Student: The target is Pleckstrin homology domain-containing family F member 2.

Target sequence: MVDRLANSEANTKRINLVENCFGTAGQPLAIPGRVLIGEGVLTKLCRKKPKARQFFLFNDILVYGNIVIQKKKYNKQHIIPLENVTIDTIDDEGELRNGWLIKTPTKSFAVYAATATEKSEWMNHINKCVCDLISKSGKTPNSEHAAVWIPDSEASICMRCKKVKFTPVNRRHHCRKCGYVICGPCSEKKYLLPSQSSKPVRVCDFCYDLLSSGDFSSCLPSRSDSFSQPSKFKNNLSDDDDDEDSSD

Starting minibinder: MSEKFKQLVKAYDEFDDDLAYELADQIIEEESDEQIEAAIEELEENEDNFQPYTVDTIINHFEEYRQ

Folding the sequences together gives this model.
């Protein structure tokens, strides 16, 4: 009893220190039951170049922000509820090493750790927090995530038809279900995905037919063939979902 | 950045591709290269506020149009 109260007070002090680093512009982080699990600097993949961001893992949220003064001041706070987060490993590629995807209903992005051990520790702790949240809620996890970003430089032609080369006239579009970069003719229909938008969103013709047909047994169990594909041995973490959480 | 450029960013971020390309075409006609470049730099400085692909797609669209 006494030791548990002391540990609870120590946890509250640690969270208050994080709040102080974000200042009055940041949202309060201390609430009953919240525990700071870990923190560190990760490299976040950004358009121009990878950039350092400060991350804080709690049992229920992942927080990050820009580093103004390392260990003292952060800004541009972003809070990600872990309840609907999925993470997947990324293969090393050149200078981008020890990476994984953080997939959420609103935003999905890549981060990179300094070492393989640090990557494994981050991914294991995040997955444990997610699993604990699912167990406590008794809910089936929401598998709809924001599209995994595919850089436009990786798609010079339509990923569905493989015939249309992208130009200022033949413009790039993105399937909100699978994340593919596609031409207009391959994505003329929209589908409603309520977790992402109140309006129908662009999907490729393949995903439209899949979503609307009913001939597939619909959504099989939340981790199997229709939603997620364990097509790669990623890691000790959850499998990929279908890429996009958008529809018409 | 201009109000129209803000509307473009919002359209991409909210998955309204048709509106986004309409706004991009208007911006190309109405704004100088310098205004567009300044807007792109502001977008990159604040990219964590947007969907990851929004920044990439907008910038590549304007760069391709110049070619």
């Amino acid at each position: 009893m006494v030791d548990r109260l002391a540990n609870s007070e120590a946890n509250t002090k640690r969270i208050n220190l994080v709040e102080n680093c974000f200042g009055t512009a940041g949202q309060p982080l201390a609430i009953p039951g919240r525990v700071l699990i870990g923190e560190g600097v990760l490299t976040k993949l950004c358009r121009k170049k990878p950039k350092a961001r400060q991350f804080f893992l709690f049992n229920d949220i992942l927080v990050y922000g820009n580093i103004v003064i390392q260990k003292k001041k952060y800004n541009k706070q972003h809070i990600i509820p872990l309840e609907n987060v999925t993470i997947d490993t990324i293969d090393d590629e050149g200078e981008l090493r020890n990476g994984w995807l953080i997939k959420t209903p609103t935003k999905s992005f890549a981060v990179y750790a300094a070492t393989a051990t640090e990557k494994s520790e981050w991914m294991n702790h995040i997955n444990k927090c997610v699993c604990d949240l699912i167990s406590k809620s008794g809910k089936t996890p929401n598998s709809e995530h924001a599209a995994v970003w595919i850089p436009d430089s990786e798609a010079s032609i339509c990923m569905r038809c493989k015939k249309v080369k992208f130009t200022p006239v033949n413009r790039r579009h993105h399937c909100r279900k699978c994340g593919y970069v596609i031409c207009g003719p391959c994505s003329e229909k929209k589908y409603l995905l309520p977790s992402q938008s109140s309006k129908p969103v662009r999907v490729c013709d393949f995903c439209y037919d899949l979503l609307s047909s009913g001939d597939f047994s619909s959504c099989l169990p939340s981790r199997s063939d229709s939603f997620s594909q364990p097509s790669k041995f990623k890691n000790n973490l959850s499998d990929d979902d279908d890429d996009e959480d958008s529809s018409d | 950045m201009s109000e129209k450029f803000k509307q473009l960013v919002k359209a991409y971020d909210e998955f309204d591709d048709d509106l986004a390309y309409e706004l991009a075409d208007q911006i190309i006609e109405e704004e100088s290269d310098e205004q567009i470049e300044a807007a792109i730099e502001e977008l990159e400085e604040n990219e964590d506020n947007f969907q990851p692909y929004t920044v990439d797609t907008i910038i590549n669209h304007f760069e391709e149009y110049r070619q």

Every structure and outcome here is a computed prediction rather than a measurement.

The first variant swaps the binder's phenylalanine 15 to methionine and asparagine 49 to aspartate. Phe15 rests against the target's Arg176, Gln196 and Val201, while Asn49 grazes its His78 and Lys107. Does predicted binding increase, decrease or hold?

Tutor: It increases, making this the baseline. Met15 keeps the target's Arg176 and Val201, Asp49 remains peripheral, and the binder's Tyr12 gains a hydrogen bond to the target's His174. Neither swap can be credited alone.

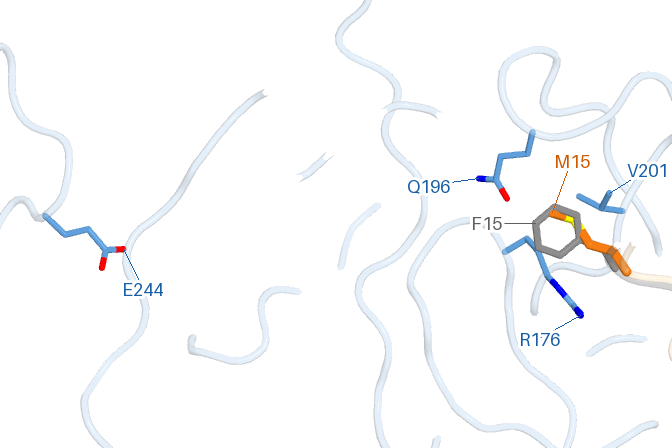
Phenylalanine 15 to methionine near the target's Arg176, Gln196 and Val201, with the old side chain gray, the new orange and target residues blue. In every panel, a dashed line is a polar contact in that particular model; some don't hold up in repeat predictions, and the text doesn't count them.

Student: Next are glutamate 44 to aspartate and tyrosine 53 to serine, both in helices. Glu44 pairs with the target's Arg47, and Tyr53 lies against its His174 and Arg176. Is predicted binding weaker?

Tutor: Yes, weaker, so the baseline stays. Asp44 pairs with the target's Lys48 instead, and Ser53 meets its Trp149 and hydrogen-bonds to Arg176. Lost hydrogen bonds to the target's Thr106 and Lys107 may contribute.

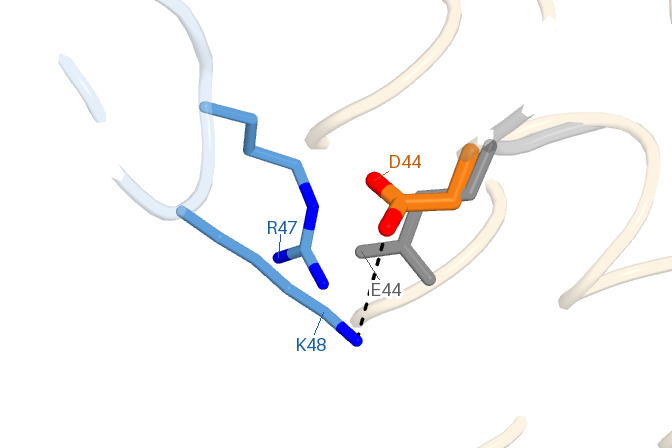
Glutamate 44 to aspartate beside the target's Arg47 and Lys48.

Student: What about tyrosine 53 to serine with isoleucine 59 to methionine? Ile59, in the same helix, leans on the target's Arg47.

Tutor: Negative, by prediction. The binder has no reliable placement, so no contacts can explain why.

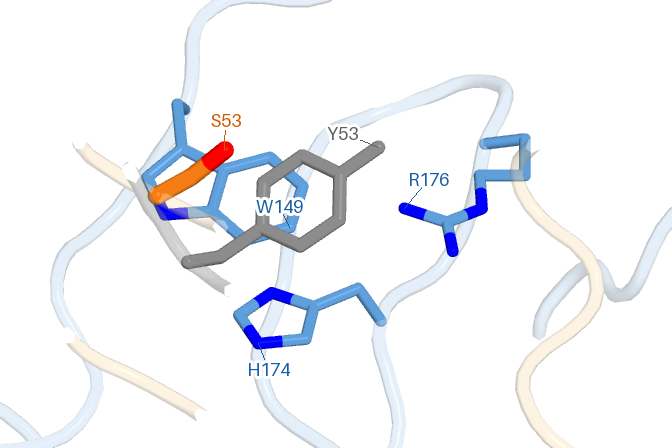
Tyrosine 53 to serine near the target's Trp149, His174 and Arg176.

Student: How would you characterise isoleucine 59 to methionine with alanine 38 to glutamate? Ala38, in the third helix, has no lasting target contact.

Tutor: Unfavourable: predicted binding suffers, and placement is again uncertain. Flexible methionine may support the target's Arg47 less well than branched isoleucine, but that swap isn't isolated.

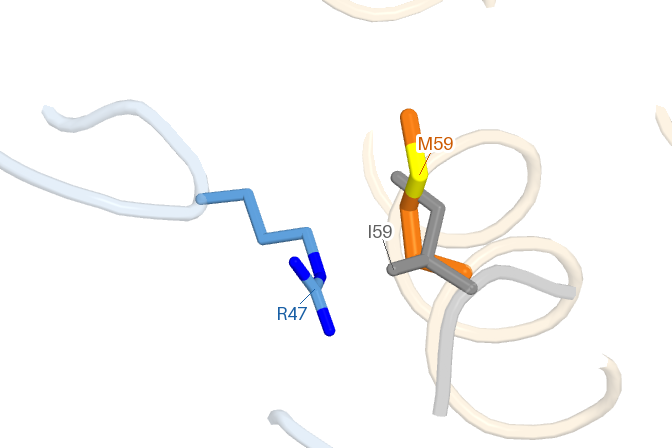
Isoleucine 59 to methionine beside the target's Arg47.

Student: How would tyrosine 53 to serine with arginine 66 to leucine change the interaction? Arg66, near the binder's end, makes no consistent contact.

Tutor: It is predicted to weaken it. No dependable complex emerges, leaving the cause open and the baseline unchanged.

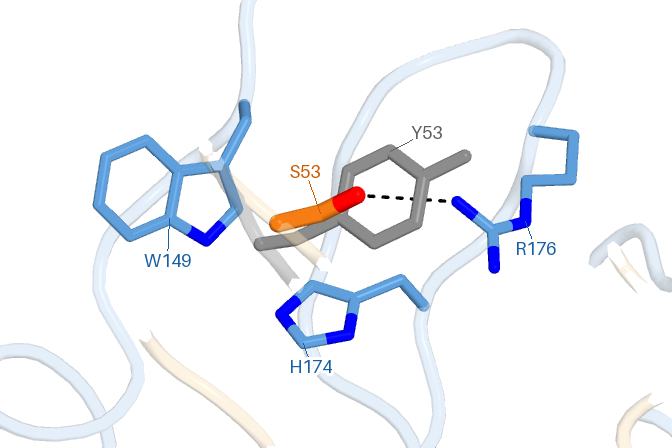
Tyrosine 53 to serine, with the target's Trp149, His174 and Arg176.

Student: Would tyrosine 12 to methionine mature predicted affinity? Tyr12, in the first helix, hydrogen-bonds to the target's His174.

Tutor: Yes, and it becomes the baseline. Met12 has no lasting target contact, but the binder's Glu14 gains a salt bridge to the target's Lys199, and Tyr53 regains its Trp149. Removing the ring may let neighbours settle differently.

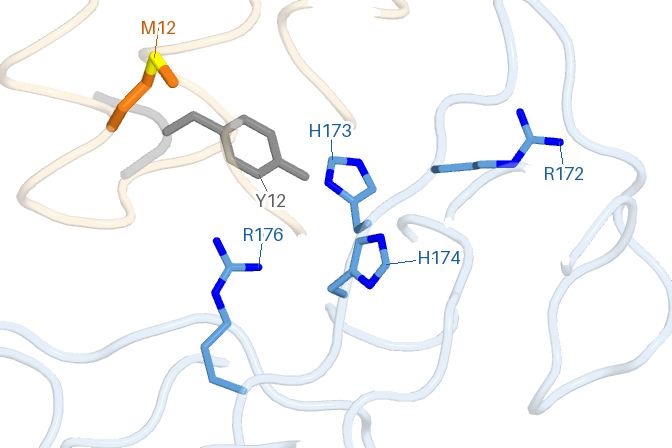
Tyrosine 12 to methionine near the target's Arg172, His173, His174 and Arg176.

Student: Classify methionine 15 to glutamate with glutamate 63 to lysine. Met15, in a loop, touches the target's Arg176, Gln196 and Val201; Glu63 pairs with its Arg47 and Lys48.

Tutor: Predicted binding decreases, so neither is kept. Glu15 forms a salt bridge with the target's Arg176 but gives up the packing. Lys63 brings positive charge beside its Arg47 and Lys48, probably turning attraction into repulsion.

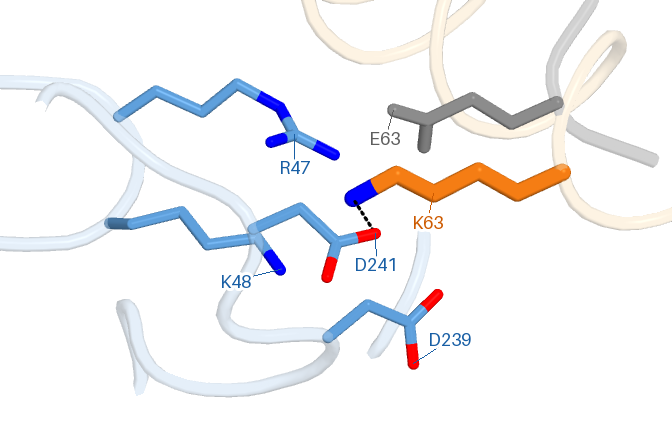
Glutamate 63 to lysine near the target's Arg47 and Lys48.

Student: Do aspartate 25 to asparagine and aspartate 56 to glutamate weaken binding? Asp25 pairs with the target's Arg171; Asp56 pairs with its Arg47 and touches Trp149 and the Asp152 backbone.

Tutor: Yes, the prediction is weaker. Neutral Asn25 loses its partner. Longer Glu56 reaches the target's Pro151 and hydrogen-bonds to Trp149, but loses the Arg47 salt bridge. Either lost pairing could be responsible.

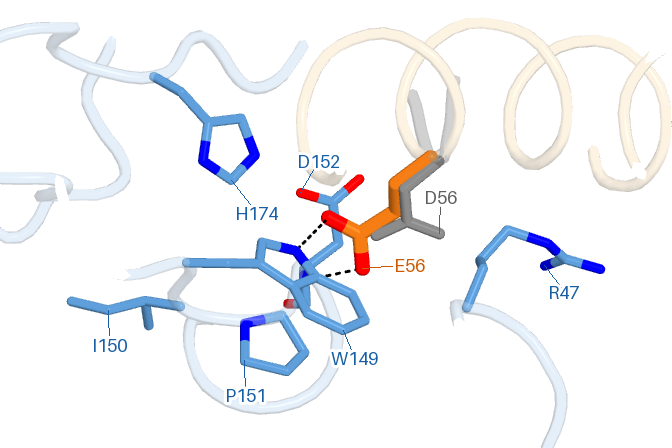
Aspartate 56 to glutamate among the target's Arg47, Trp149, Pro151 and Asp152.

Student: What about tyrosine 53 to serine alone? Tyr53 now lies against the target's Trp149, His174 and Arg176.

Tutor: Positive, by prediction, giving a new baseline. Ser53 touches the target's His174 and hydrogen-bonds to Arg176. The binder's Gln51 and Thr54 now bond to that arginine too, and Gln51 to the target's Gln196. The smaller residue may let them approach. Earlier Ser53 variants carried other swaps and still had Tyr12, so context apparently matters.

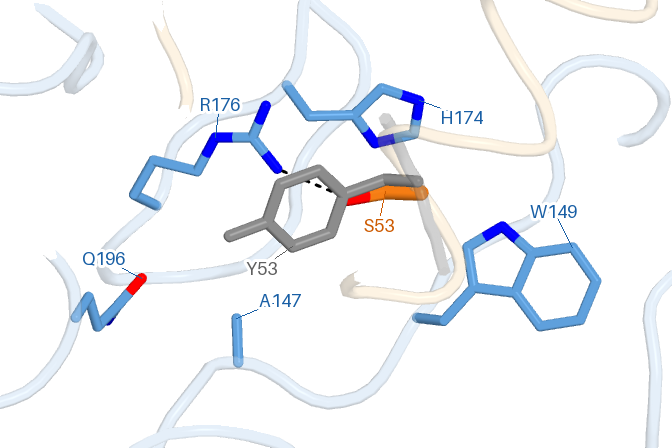
Tyrosine 53 to serine among the target's Trp149, His174, Arg176 and Gln196.

Student: Characterise glutamate 64 to arginine. Glu64, in the last helix, currently has no stable target contact.

Tutor: Neutral: predicted binding is about the same, and the baseline stands. Arg64 lies near the target's like-charged Arg172, perhaps tolerated because it sits at the rim.

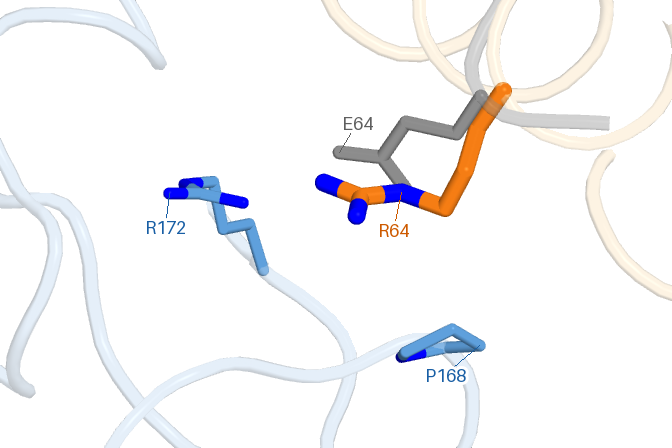
Glutamate 64 to arginine near the target's Pro168 and Arg172.

Student: How would aspartate 17 to serine with phenylalanine 50 to methionine change things? Asp17, in the second helix, hydrogen-bonds to the target's His173 and pairs with its Arg202. Phe50, in a loop, brushes its Lys107.

Tutor: They are predicted to weaken binding greatly, with no trustworthy placement. Losing the charge facing the target's Arg202 is a plausible cause, though Met50 may contribute.

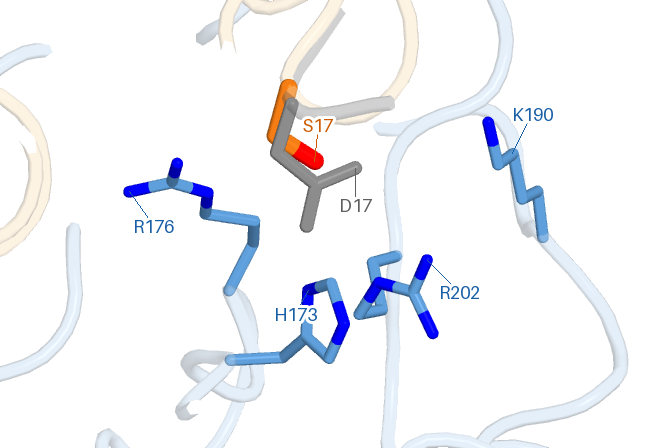
Aspartate 17 to serine, overlaid on the earlier design's pose, near the target's His173, Arg176, Lys190 and Arg202.

Student: Would aspartate 17 to tyrosine alone, at that same site, mature affinity?

Tutor: No, it sharply erodes predicted affinity, and placement is again uncertain, so Asp17 stays. Small serine and bulky tyrosine both lack its charge, suggesting this basic patch needs a carboxylate.

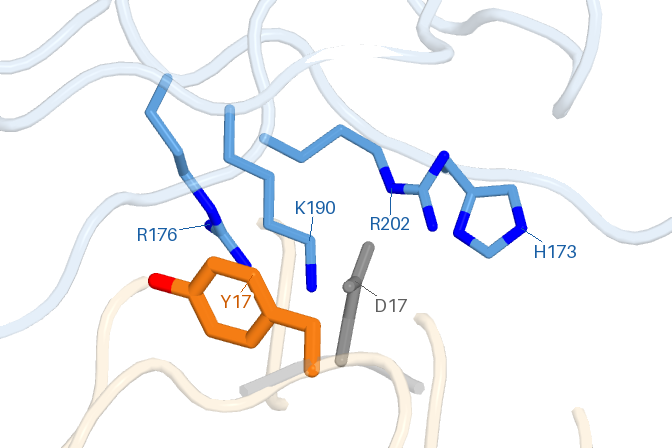
Aspartate 17 to tyrosine, overlaid on the earlier design's pose, near the target's His173, Arg176, Lys190 and Arg202.

Student: Classify methionine 15 to tyrosine with phenylalanine 50 to tryptophan. Met15 touches the target's Arg176, Gln196 and Val201, and Phe50 skims its Lys107.

Tutor: Predicted binding is essentially unchanged, and neither is kept. Tyr15 retains the target's Arg176 and Gln196, while Trp50 remains marginal. The larger rings seem to fit without adding much.

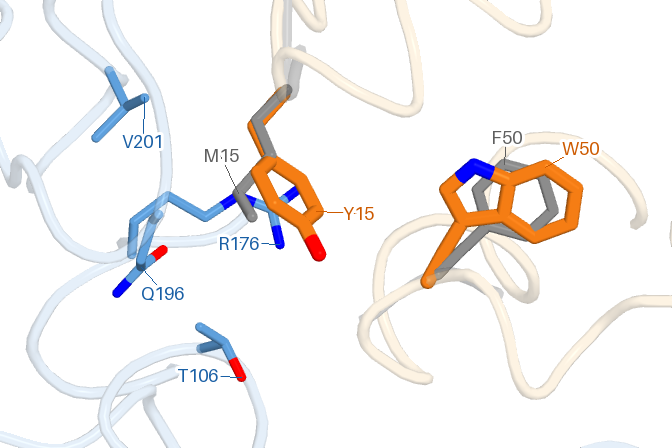
Methionine 15 to tyrosine and phenylalanine 50 to tryptophan, with the target's Thr106, Arg176, Gln196 and Val201.

Student: Do glutamate 47 to tryptophan and histidine 61 to aspartate weaken binding? Glu47 touches the target's Cys46, bonds to its Arg47 backbone and pairs with Lys51. His61 just reaches its Arg171.

Tutor: Not weaker, just roughly equivalent in the prediction, so the baseline holds. Trp47 lies against the target's Cys46, Arg47 and Trp149, and Asp61 pairs with its Arg171. The binder's Asp17 trades the target's His173 and Arg202 for Arg176. Gains and losses may cancel.

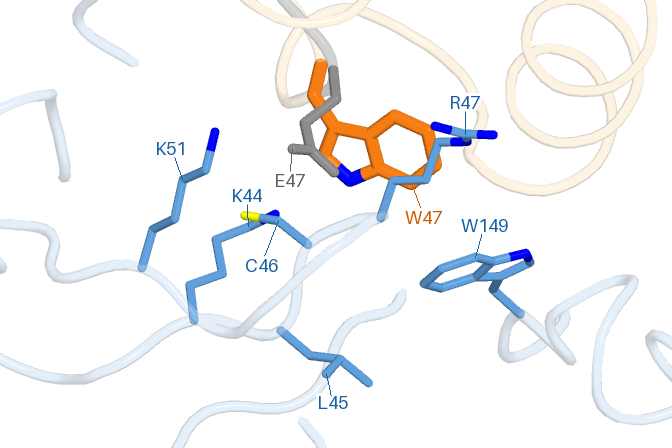
Glutamate 47 to tryptophan near the target's Cys46, Arg47, Lys51 and Trp149.

Student: What about glutamate 29 to lysine with aspartate 49 to asparagine? Glu29, in the second helix, has no regular target contact; Asp49 hydrogen-bonds to the target's His78.

Tutor: Positive, by prediction, and both enter the baseline. Lys29 stays off the interface, and the restored Asn49 only grazes the target's His78 and Lys107. No new contact explains the gain.

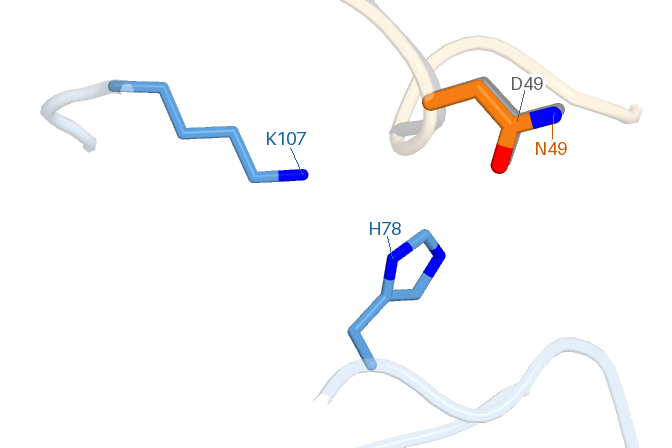
Aspartate 49 to asparagine near the target's His78 and Lys107.

Student: Characterise methionine 15 to isoleucine. Met15 now rests against the target's Arg176 and Gln196.

Tutor: Neutral: predicted binding hardly moves, so Met15 stays. Ile15 touches the target's Arg176 and Val201, and the binder's Asp17 again switches to Arg176. Position 15 seems to accept varied hydrophobic shapes.

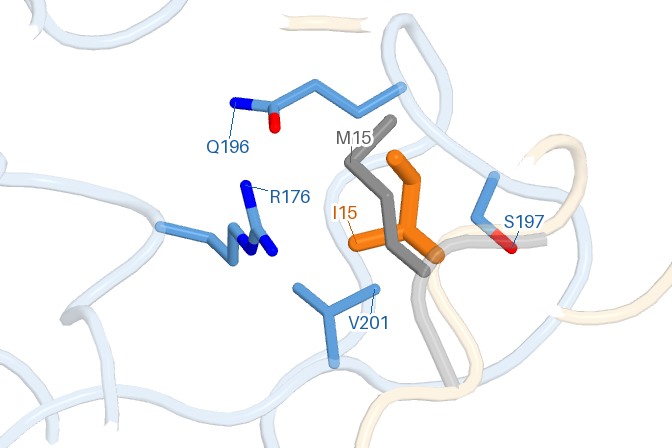
Methionine 15 to isoleucine near the target's Arg176, Gln196, Ser197 and Val201.

Student: Which design is best overall?

Tutor: The current baseline, carrying Met12, Met15, Lys29 and Ser53. It is predicted to bind far better than the start, with a confidently modelled interface.

Final sequence: MSEKFKQLVKAMDEMDDDLAYELADQIIKEESDEQIEAAIEELEENEDNFQPSTVDTIINHFEEYRQ

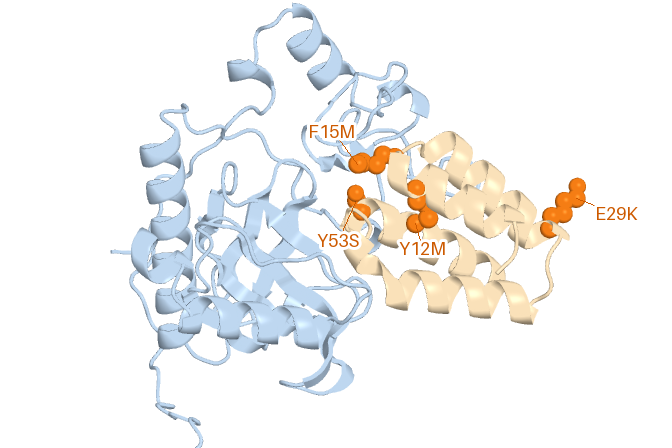
The whole final complex, target pale blue and binder pale orange, with side chains that differ from the start as orange spheres.

Student: What does this target want from a binder?

Tutor: The predictions favor acidic side chains facing its basic patches. The clearest case is the binder's Asp17, by the target's His173 and Arg202. The binder's Asp18 pairs with the target's Lys190 and Arg202, Asp25 with its Arg171, Asp48 with its Lys44 and Arg53, and Glu44, Asp56 and Glu63 with its Arg47. These last pairings lack isolated tests.

They also favor methionine over tyrosine at binder position 12 and, in that setting, a small polar serine at 53, joining Gln51 and Thr54 around the target's Arg176. Position 15 suits a hydrophobic or aromatic residue, and the binder's Tyr21 supplies packing against the target's Arg171 and His173.

Above all, avoid removing the charge at 17. Be wary of lysine at 63, methionine at 59, and neutralising or resizing the acids at 25, 44 and 56, though those swaps lost only in combination.